User: The target is a DUF6197 family protein from Rhizobium ruizarguesonis: MNPIRILHVLTQAQELIRDPEHWAKEAYYATACGKIATINTATCFCMAGAVRKVMGTGEDPLPALRILRSLLPNGTHDNTEGPILVWNDFPERTHDEVMELFDKAKELARANAA

The starting design is a 74-residue minibinder: MTPAERISKLADEYVEIIEKADDKDLDGVYEFLAGQIQEKSDATDDEDIKELLREAHRRLFVAYAKRLIAIAAQ

Computed backbone of the complex, before any changes:
């Protein structure tokens, strides 16, 4: 996936959850009441769910997820997505922190596109 | 119960098992429970059920990872 597409995906994913009421913990896809939903019925998303929603089923989400992962503390996991899920779901995680992470991810994607 | 409610209850039960597992057993318990979810997913052609099971797996993984973080902090 080219850097311009990655930047676009990150931008659209951030917009899906820019409203704090559309950002979910503990689910990829949820309704406004926090009930589990499918990709097609969801109105709320975790960070990884938002990326996957933008890309749908036909495109590999890992290149965009790697950008987000690269901005998180290193761990012992080789998994790209797992650390994103844990960081998203940490009890003290705030919506402002999520928006800041996406802002930094877009900056990095923009730099890679240069 | 709807399939979503049934799978959510399954996830609640599996998460509780992870939360109560001894540190030494944690990896084996996680692998077994994750395997059970995968087996249920392989047993159906219903894409909505598969998606609900992926949500259950997500919950299980996060619970497991939180245990690993807590153990490493000791």
């Amino acid at each position: 996936m080219n850097p311009i597409r990655i930047l676009h995906v990150l931008t659209q994913a951030q917009e899906l959850i820019r409203d704090p009421e559309h950002w979910a913990k503990e689910a990829y896809y949820a309704t406004a009441c926090g009930k589990i939903a499918t990709i097609n019925t969801a109105t709320c998303f975790c960070m990884a769910g938002a990326v996957r929603k933008v890309m749908g089923t036909g495109e590999d989400p890992l290149p965009a997820l790697r950008i987000l992962r690269s901005l998180l503390p290193n761990g012992t996991h080789d998994n790209t997505e797992g650390p994103i899920l844990v960081w998203n779901d940490f009890p003290e995680r705030t919506h402002d922190e999520v928006m800041e992470l996406f802002d930094k991810a877009k900056e990095l994607a923009r730099a890679n596109a240069a | 119960m709807t399939p979503a409610e049934r799978i959510s209850k399954l996830a609640d039960e599996y998460v509780e098992i992870i939360e109560k597992a001894d540190d030494k057993d944690l990896d084996g318990v996680y692998e077994f429970l994750a395997g059970q979810i995968q087996e249920k997913s392989d047993a159906t052609d219903d894409e909505d059920i598969k998606e609900l099971l992926r949500e259950a797996h997500r919950r299980l993984f996060v619970a497991y990872a939180k245990r690993l973080i807590a153990i490493a902090a000791q």

How does it sit?

Reply: Its third helix lies across the target's loops and helices. Binder Glu51 and Glu55 hydrogen-bond to loop backbone, Arg58 forms a salt bridge with target Asp89, and binder Phe61 and Val62 rest against target Gly82 and Leu85, respectively. All structures and outcomes here are computed, with no experiment behind them.

User: Binder Glu55 bonds to the backbone of target Tyr28 and Tyr29, while Ala63 makes no steady contact. Would you class Glu55Asn/Ala63Ser as affinity-enhancing, affinity-reducing or neutral?

Reply: Affinity-enhancing, by prediction, so it becomes the working design. Asn55 keeps those bonds and adds one to the backbone of target Ala37, plausibly because an amide both donates and accepts. Ser63 makes no steady contact, though neither substitution is tested alone.

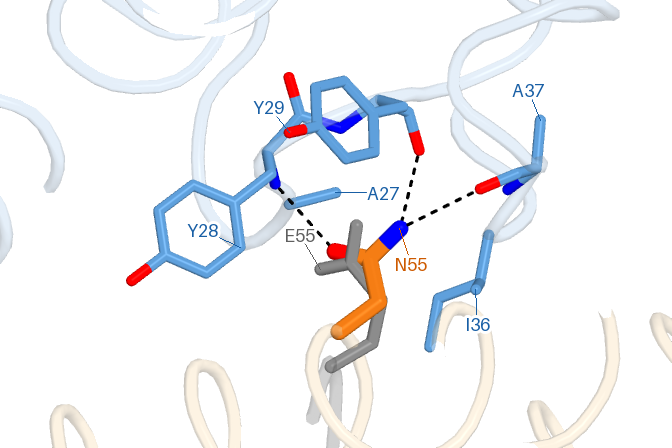
Glu55Asn beside target Tyr28, Tyr29 and Ala37, with the old side chain gray, the new one orange and target residues blue. Dashes in these pictures mark polar contacts in a single prediction; a bond that most other predictions lack is treated as absent in the text.

User: Arg54 only grazes target Tyr28. Is Arg54Phe likely to strengthen binding?

Reply: Yes, likely, and it joins the working design. Phe54 packs against target Tyr28 and Arg52. The ring probably offers both a better surface, while removing a positive charge near that arginine.

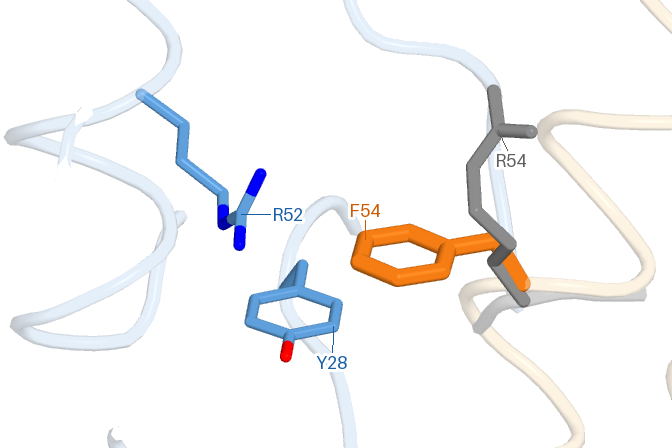
Arg54Phe with target Tyr28 and Arg52.

User: Glu51 lies against target Tyr29, Thr38 and Ile39, bonding to Ile39's backbone; Phe54 meets Tyr28 and Arg52. Is the interaction likely to be reinforced by Glu51Phe/Phe54Leu?

Reply: No, likely badly undermined. Phe51 reaches target Thr57 but loses Thr38 and the hydrogen bond, and Leu54 loses Arg52. Either could be responsible.

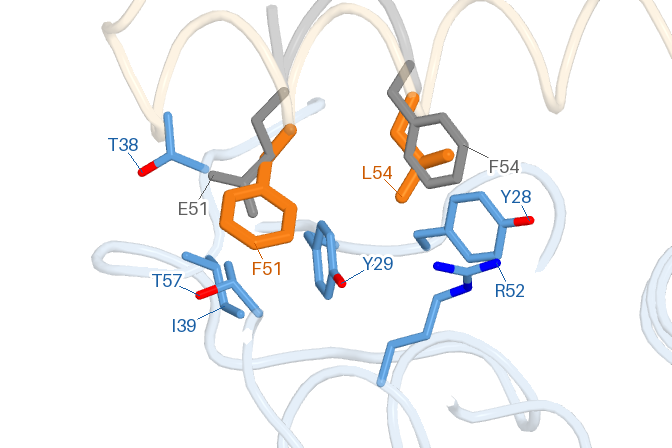
Glu51Phe/Phe54Leu with target Tyr28, Thr38, Ile39 and Arg52.

User: Ala4 brushes target Ile36, and Asn55 bonds to the loop backbone. Is Ala4Leu/Asn55Phe likely to make the binder stickier?

Reply: No, likely far less sticky, with no reliable placement on the target. Phenylalanine cannot make asparagine's side-chain bonds, but Leu4 may also be at fault.

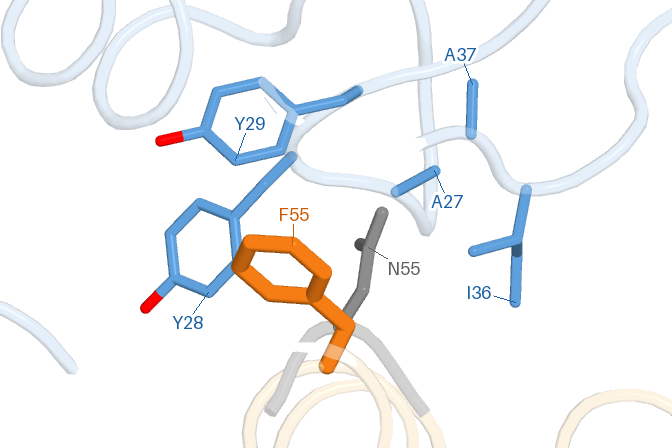
Asn55Phe with target Tyr28, Tyr29 and Ala37.

User: Asp48 rests on target Thr38. Does Ala4Val/Asp48Leu, which also changes the alanine near target Ile36, make the binder stickier?

Reply: No, it is predicted to be much less sticky. Both new residues keep similar contacts, but binder Glu51 leaves target Tyr29 and binder Leu52 leaves target Ala37, suggesting the helix shifts.

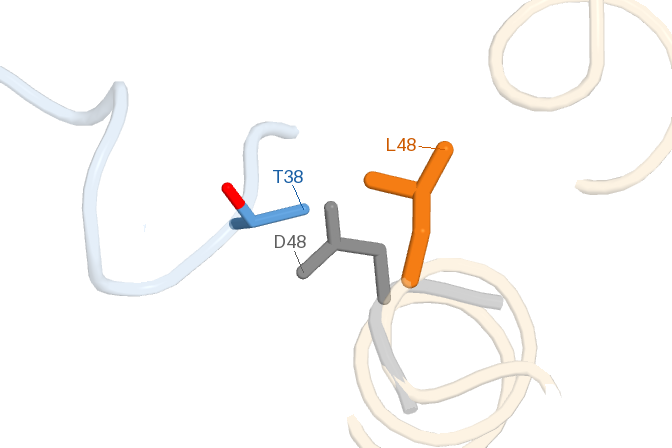
Asp48Leu with target Thr38.

User: Glu51 bonds to target Ile39. Arg58 pairs with target Asp89 and lies along Glu26, Ala27, Tyr28, Cys46 and Leu85. Does Glu51Thr/Arg58Phe make the binder less effective?

Reply: Yes, far less effective in the prediction, which finds no convincing bound arrangement. Losing polar partners at both positions is a plausible cause.

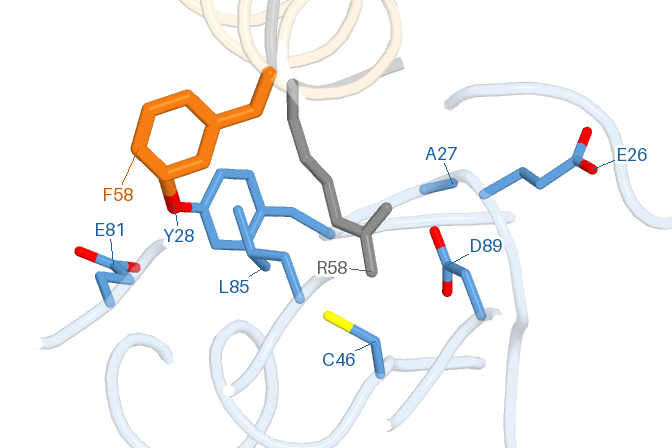
Arg58Phe with target Glu26, Tyr28, Leu85 and Asp89.

User: Asn55 holds the target's loop backbone, while Lys66 pairs with target Glu26 and bonds to Asp89's backbone. How would you classify Asn55Trp/Lys66His?

Reply: As strongly affinity-reducing in the model, which cannot dock it with confidence. Tryptophan may be too bulky for asparagine's niche, although His66's share is unknown.

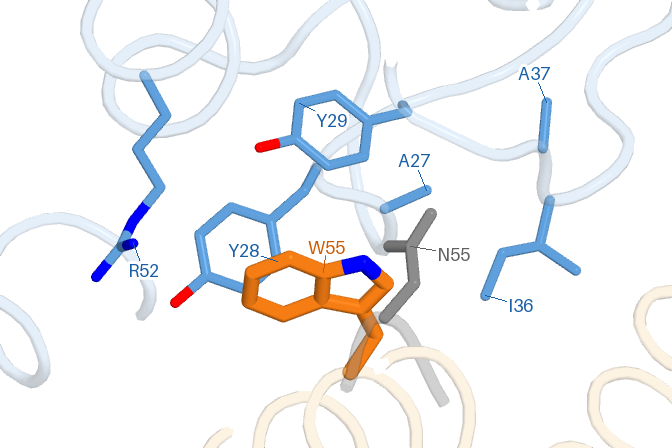
Asn55Trp with target Tyr28, Tyr29 and Ala37.

User: Gly35, in the binder's second helix, has no steady target contact. Is Gly35Gln likely to strengthen binding?

Reply: No, it is probably neutral. Gln35 also stays clear of the target, and the working design is unchanged.

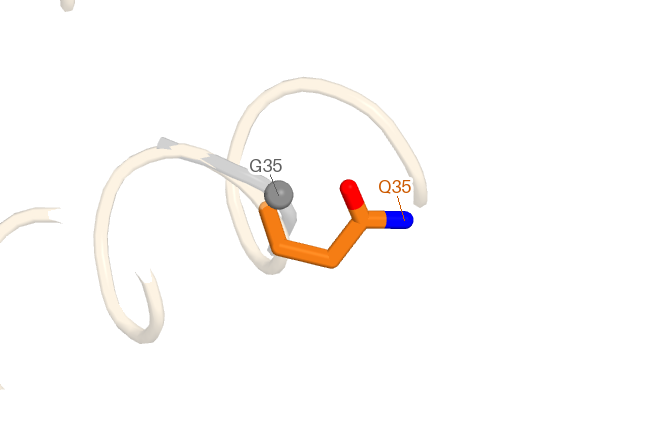
Gly35Gln, with no target residue near enough to draw.

User: Would Arg58Val alone, replacing the partner of target Asp89, reinforce the interaction?

Reply: No, it is likely severely undermined, and no dependable complex emerges. Short, uncharged valine presumably supplies neither the salt bridge nor arginine's long packing surface.

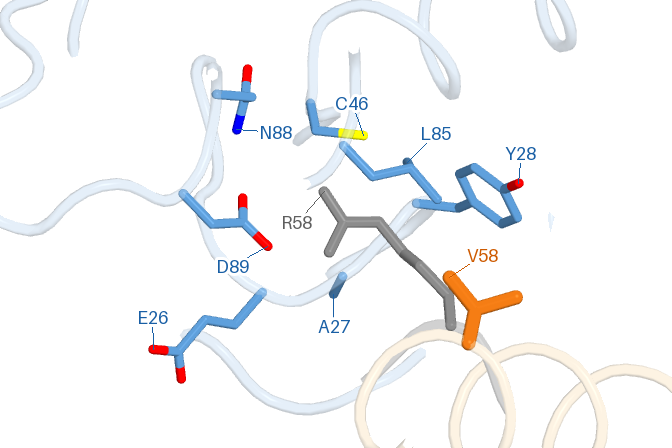
Arg58Val with target Glu26, Tyr28, Leu85 and Asp89.

User: Ala56 skims target Ile36, and Phe61 covers target Gly82. Is Ala56Lys/Phe61Ala likely to be stickier?

Reply: No, likely much less sticky. Lys56 has no steady contact, Ala61 hardly reaches target Gly82 and Leu85, and binder Glu51 stops packing against target Ile39. Losing the ring may let the helix tilt, but Lys56 could contribute.

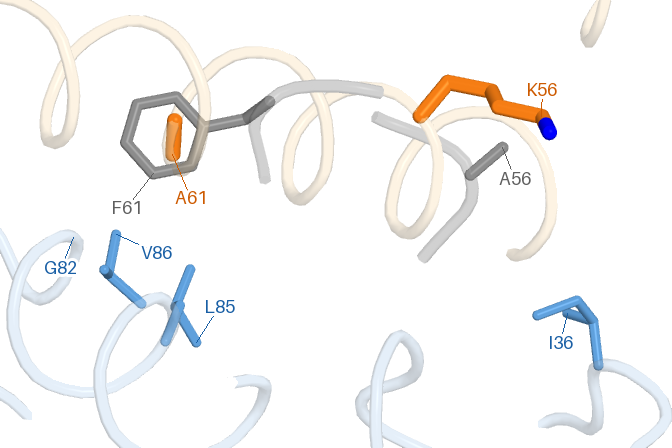
Ala56Lys/Phe61Ala with target Ile36, Gly82 and Leu85.

User: Does Glu51Leu by itself, at the position touching target Tyr29, Thr38 and Ile39, make the binder stickier?

Reply: No, the prediction is far less sticky. Leu51 retains only packing with Ile39, without the hydrogen bond. A carboxylate can accept a bond from exposed backbone, which leucine apparently cannot make up for.

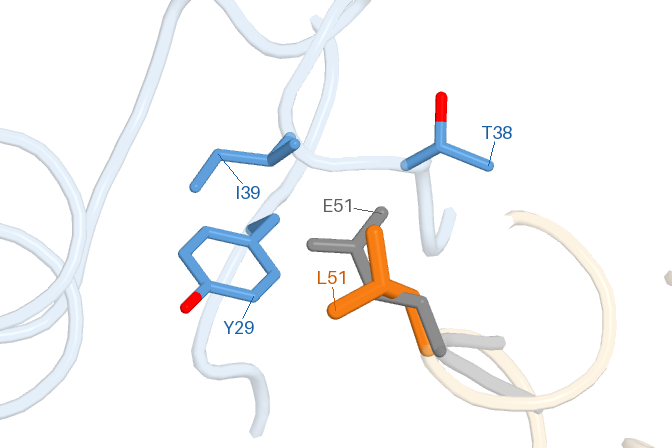
Glu51Leu with target Tyr29, Thr38 and Ile39.

User: Ala11 lightly touches target Ile36. Does Ala11Phe make the binder less effective?

Reply: No, it is predicted to be about equally effective, and is not carried forward. Phe11 finds no steady contact. Binder Ser8 and Arg59 lose backbone bonds to target Ile36 and Glu26, respectively, so those seem dispensable.

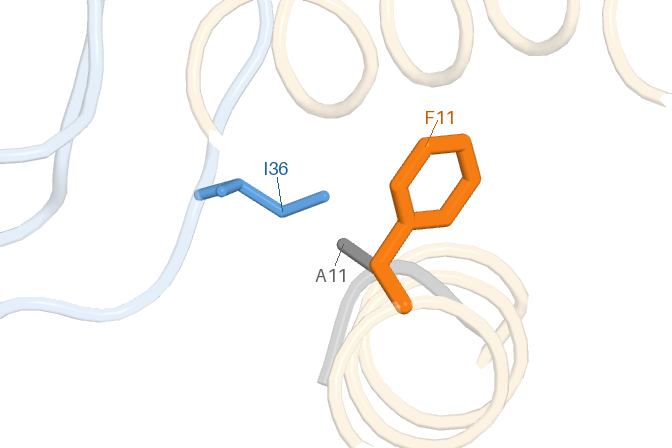
Ala11Phe with target Ile36.

User: Phe61 sits on target Gly82, and Ala65 just reaches target Val86. Is Phe61Arg/Ala65Gln enhancing, reducing or neutral for affinity?

Reply: Sharply reducing, as modelled. Gln65 packs against target Gly82, Pro83 and Val86. Arg61 bonds to target Tyr28 but approaches target Arg52, so repulsion may outweigh the new contacts.

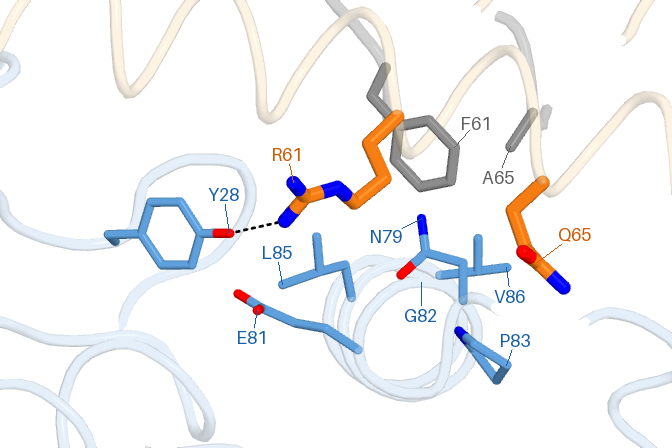
Phe61Arg/Ala65Gln with target Tyr28, Gly82, Pro83 and Val86.

User: Ala4 borders target Ile36, and Val62 nestles against target Leu85 and Asp89. Is Ala4Glu/Val62Ala likely to strengthen binding?

Reply: No, it probably weakens it. Glu4 makes only glancing contacts, and Ala62 trades Leu85 and Asp89 for target Glu26. Lost hydrophobic packing could explain this, though the substitutions are not separated.

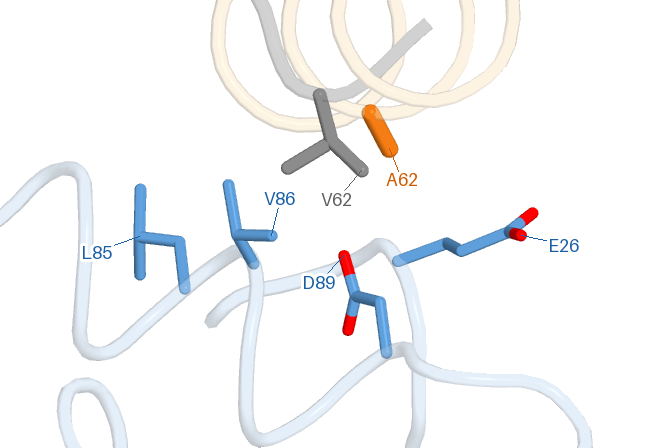
Val62Ala with target Glu26, Leu85 and Asp89.

User: Ala4's contact with target Ile36 is faint. Is the interaction likely to be reinforced by Ala4Leu alone?

Reply: No, likely greatly undermined, even though Leu4 now packs against Ile36. The contacts don't explain this well. It also means the earlier Ala4Leu/Asn55Phe result cannot be pinned on Phe55.

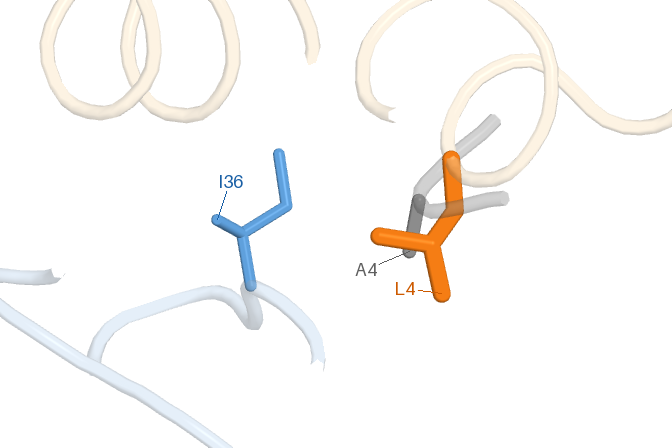
Ala4Leu with target Ile36.

User: Glu51 bonds to target Ile39, and Ala56 lies at the edge of target Ile36. Is Glu51Arg/Ala56Gly likely to be stickier?

Reply: No, likely far less sticky, with no trustworthy binding position. Arginine cannot accept a hydrogen bond as glutamate does, and glycine may loosen the helix.

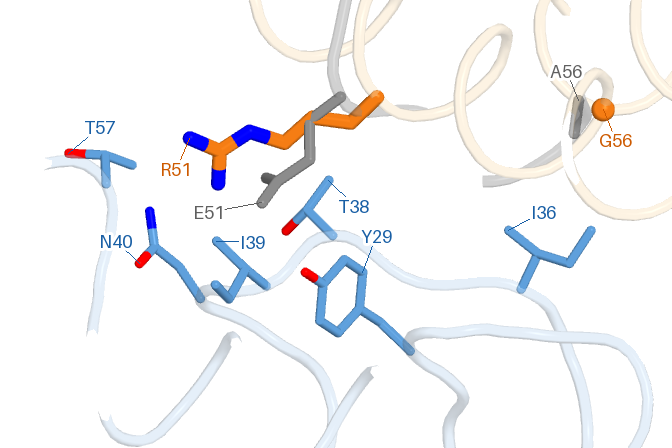
Glu51Arg/Ala56Gly with target Tyr29, Ile36 and Ile39.

User: Does Glu51Tyr/Phe61Tyr, changing the residues against target Ile39 and Gly82, make the binder stickier?

Reply: No, it is predicted to be less sticky. Both tyrosines preserve the packing, perhaps why the drop is milder than in other position 51 mutants, but the bond to Ile39 is again missing.

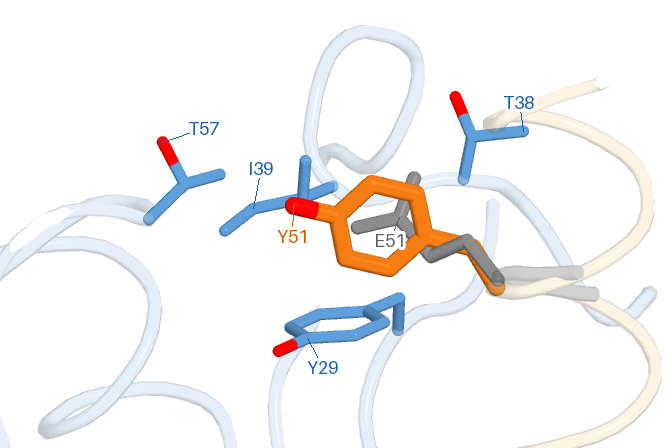
Glu51Tyr with target Tyr29, Thr38 and Ile39.

User: Ser8 bonds to target Ile36's backbone, and Lys66 engages target Glu26 and Asp89. Does Ser8Gly/Lys66Leu make the binder less effective?

Reply: No, it is predicted to be more effective, and becomes the working design. Gly8 only brushes Ile36, while Leu66 gives up the polar contacts and packs against target Phe90. Covering that ring may be worth more than a salt bridge, though Gly8 could share the credit.

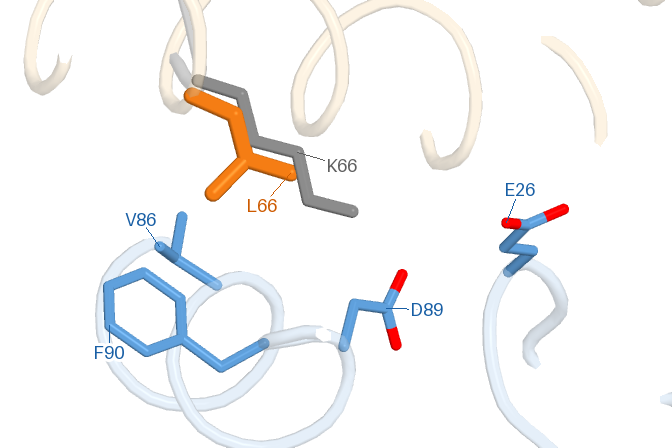
Lys66Leu with target Glu26, Asp89 and Phe90.

User: Arg58 still pairs with target Asp89, and Phe61 covers target Gly82. How would you classify Arg58Pro/Phe61Met?

Reply: As heavily affinity-reducing, by prediction. Met61 keeps Gly82, but Pro58 retains only target Tyr28 and Leu85. The salt bridge is gone, and proline may distort the helix.

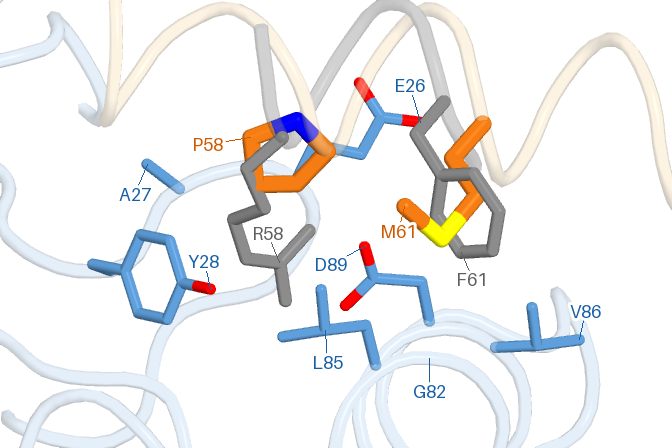
Arg58Pro/Phe61Met with target Tyr28, Gly82, Leu85 and Asp89.

User: Which design is best overall?

Reply: The one carrying Ser8Gly/Arg54Phe/Glu55Asn/Ala63Ser/Lys66Leu, whose predicted interface is confident and far better than the starting one: MTPAERIGKLADEYVEIIEKADDKDLDGVYEFLAGQIQEKSDATDDEDIKELLFNAHRRLFVSYALRLIAIAAQ

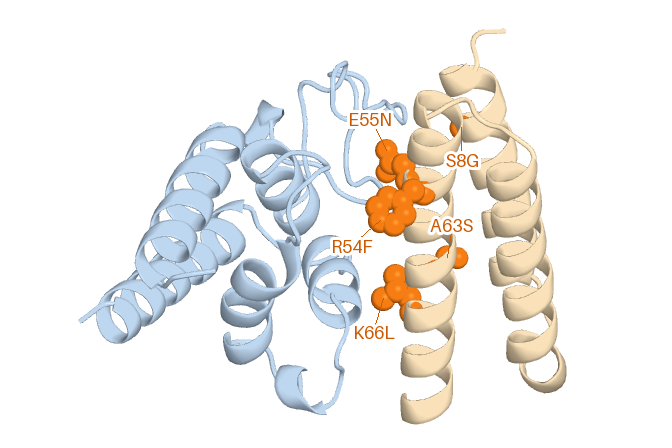
The final complex, with the target pale blue, the binder pale orange and side chains that differ from the start as orange spheres.

User: What does this target want from a binder?

Reply: The predictions favor a helix with polar anchors among hydrophobic contacts. Binder Glu51 accepts a bond from the backbone of target Ile39, compact Asn55 bonds to the backbone of target Tyr28, Tyr29 and Ala37, and Arg58 reaches target Asp89. Around them, they favor an aromatic ring at 54 against target Tyr28 and Arg52. With less direct evidence, they also favor Phe61 over target Gly82, Val62 against target Leu85, and Leu66 against target Phe90.

They argue against replacing the anchors with hydrophobic side chains, enlarging binder Ala4, or putting positive charge near target Arg52. Extra bulk at binder positions 11 and 35 brings no predicted gain.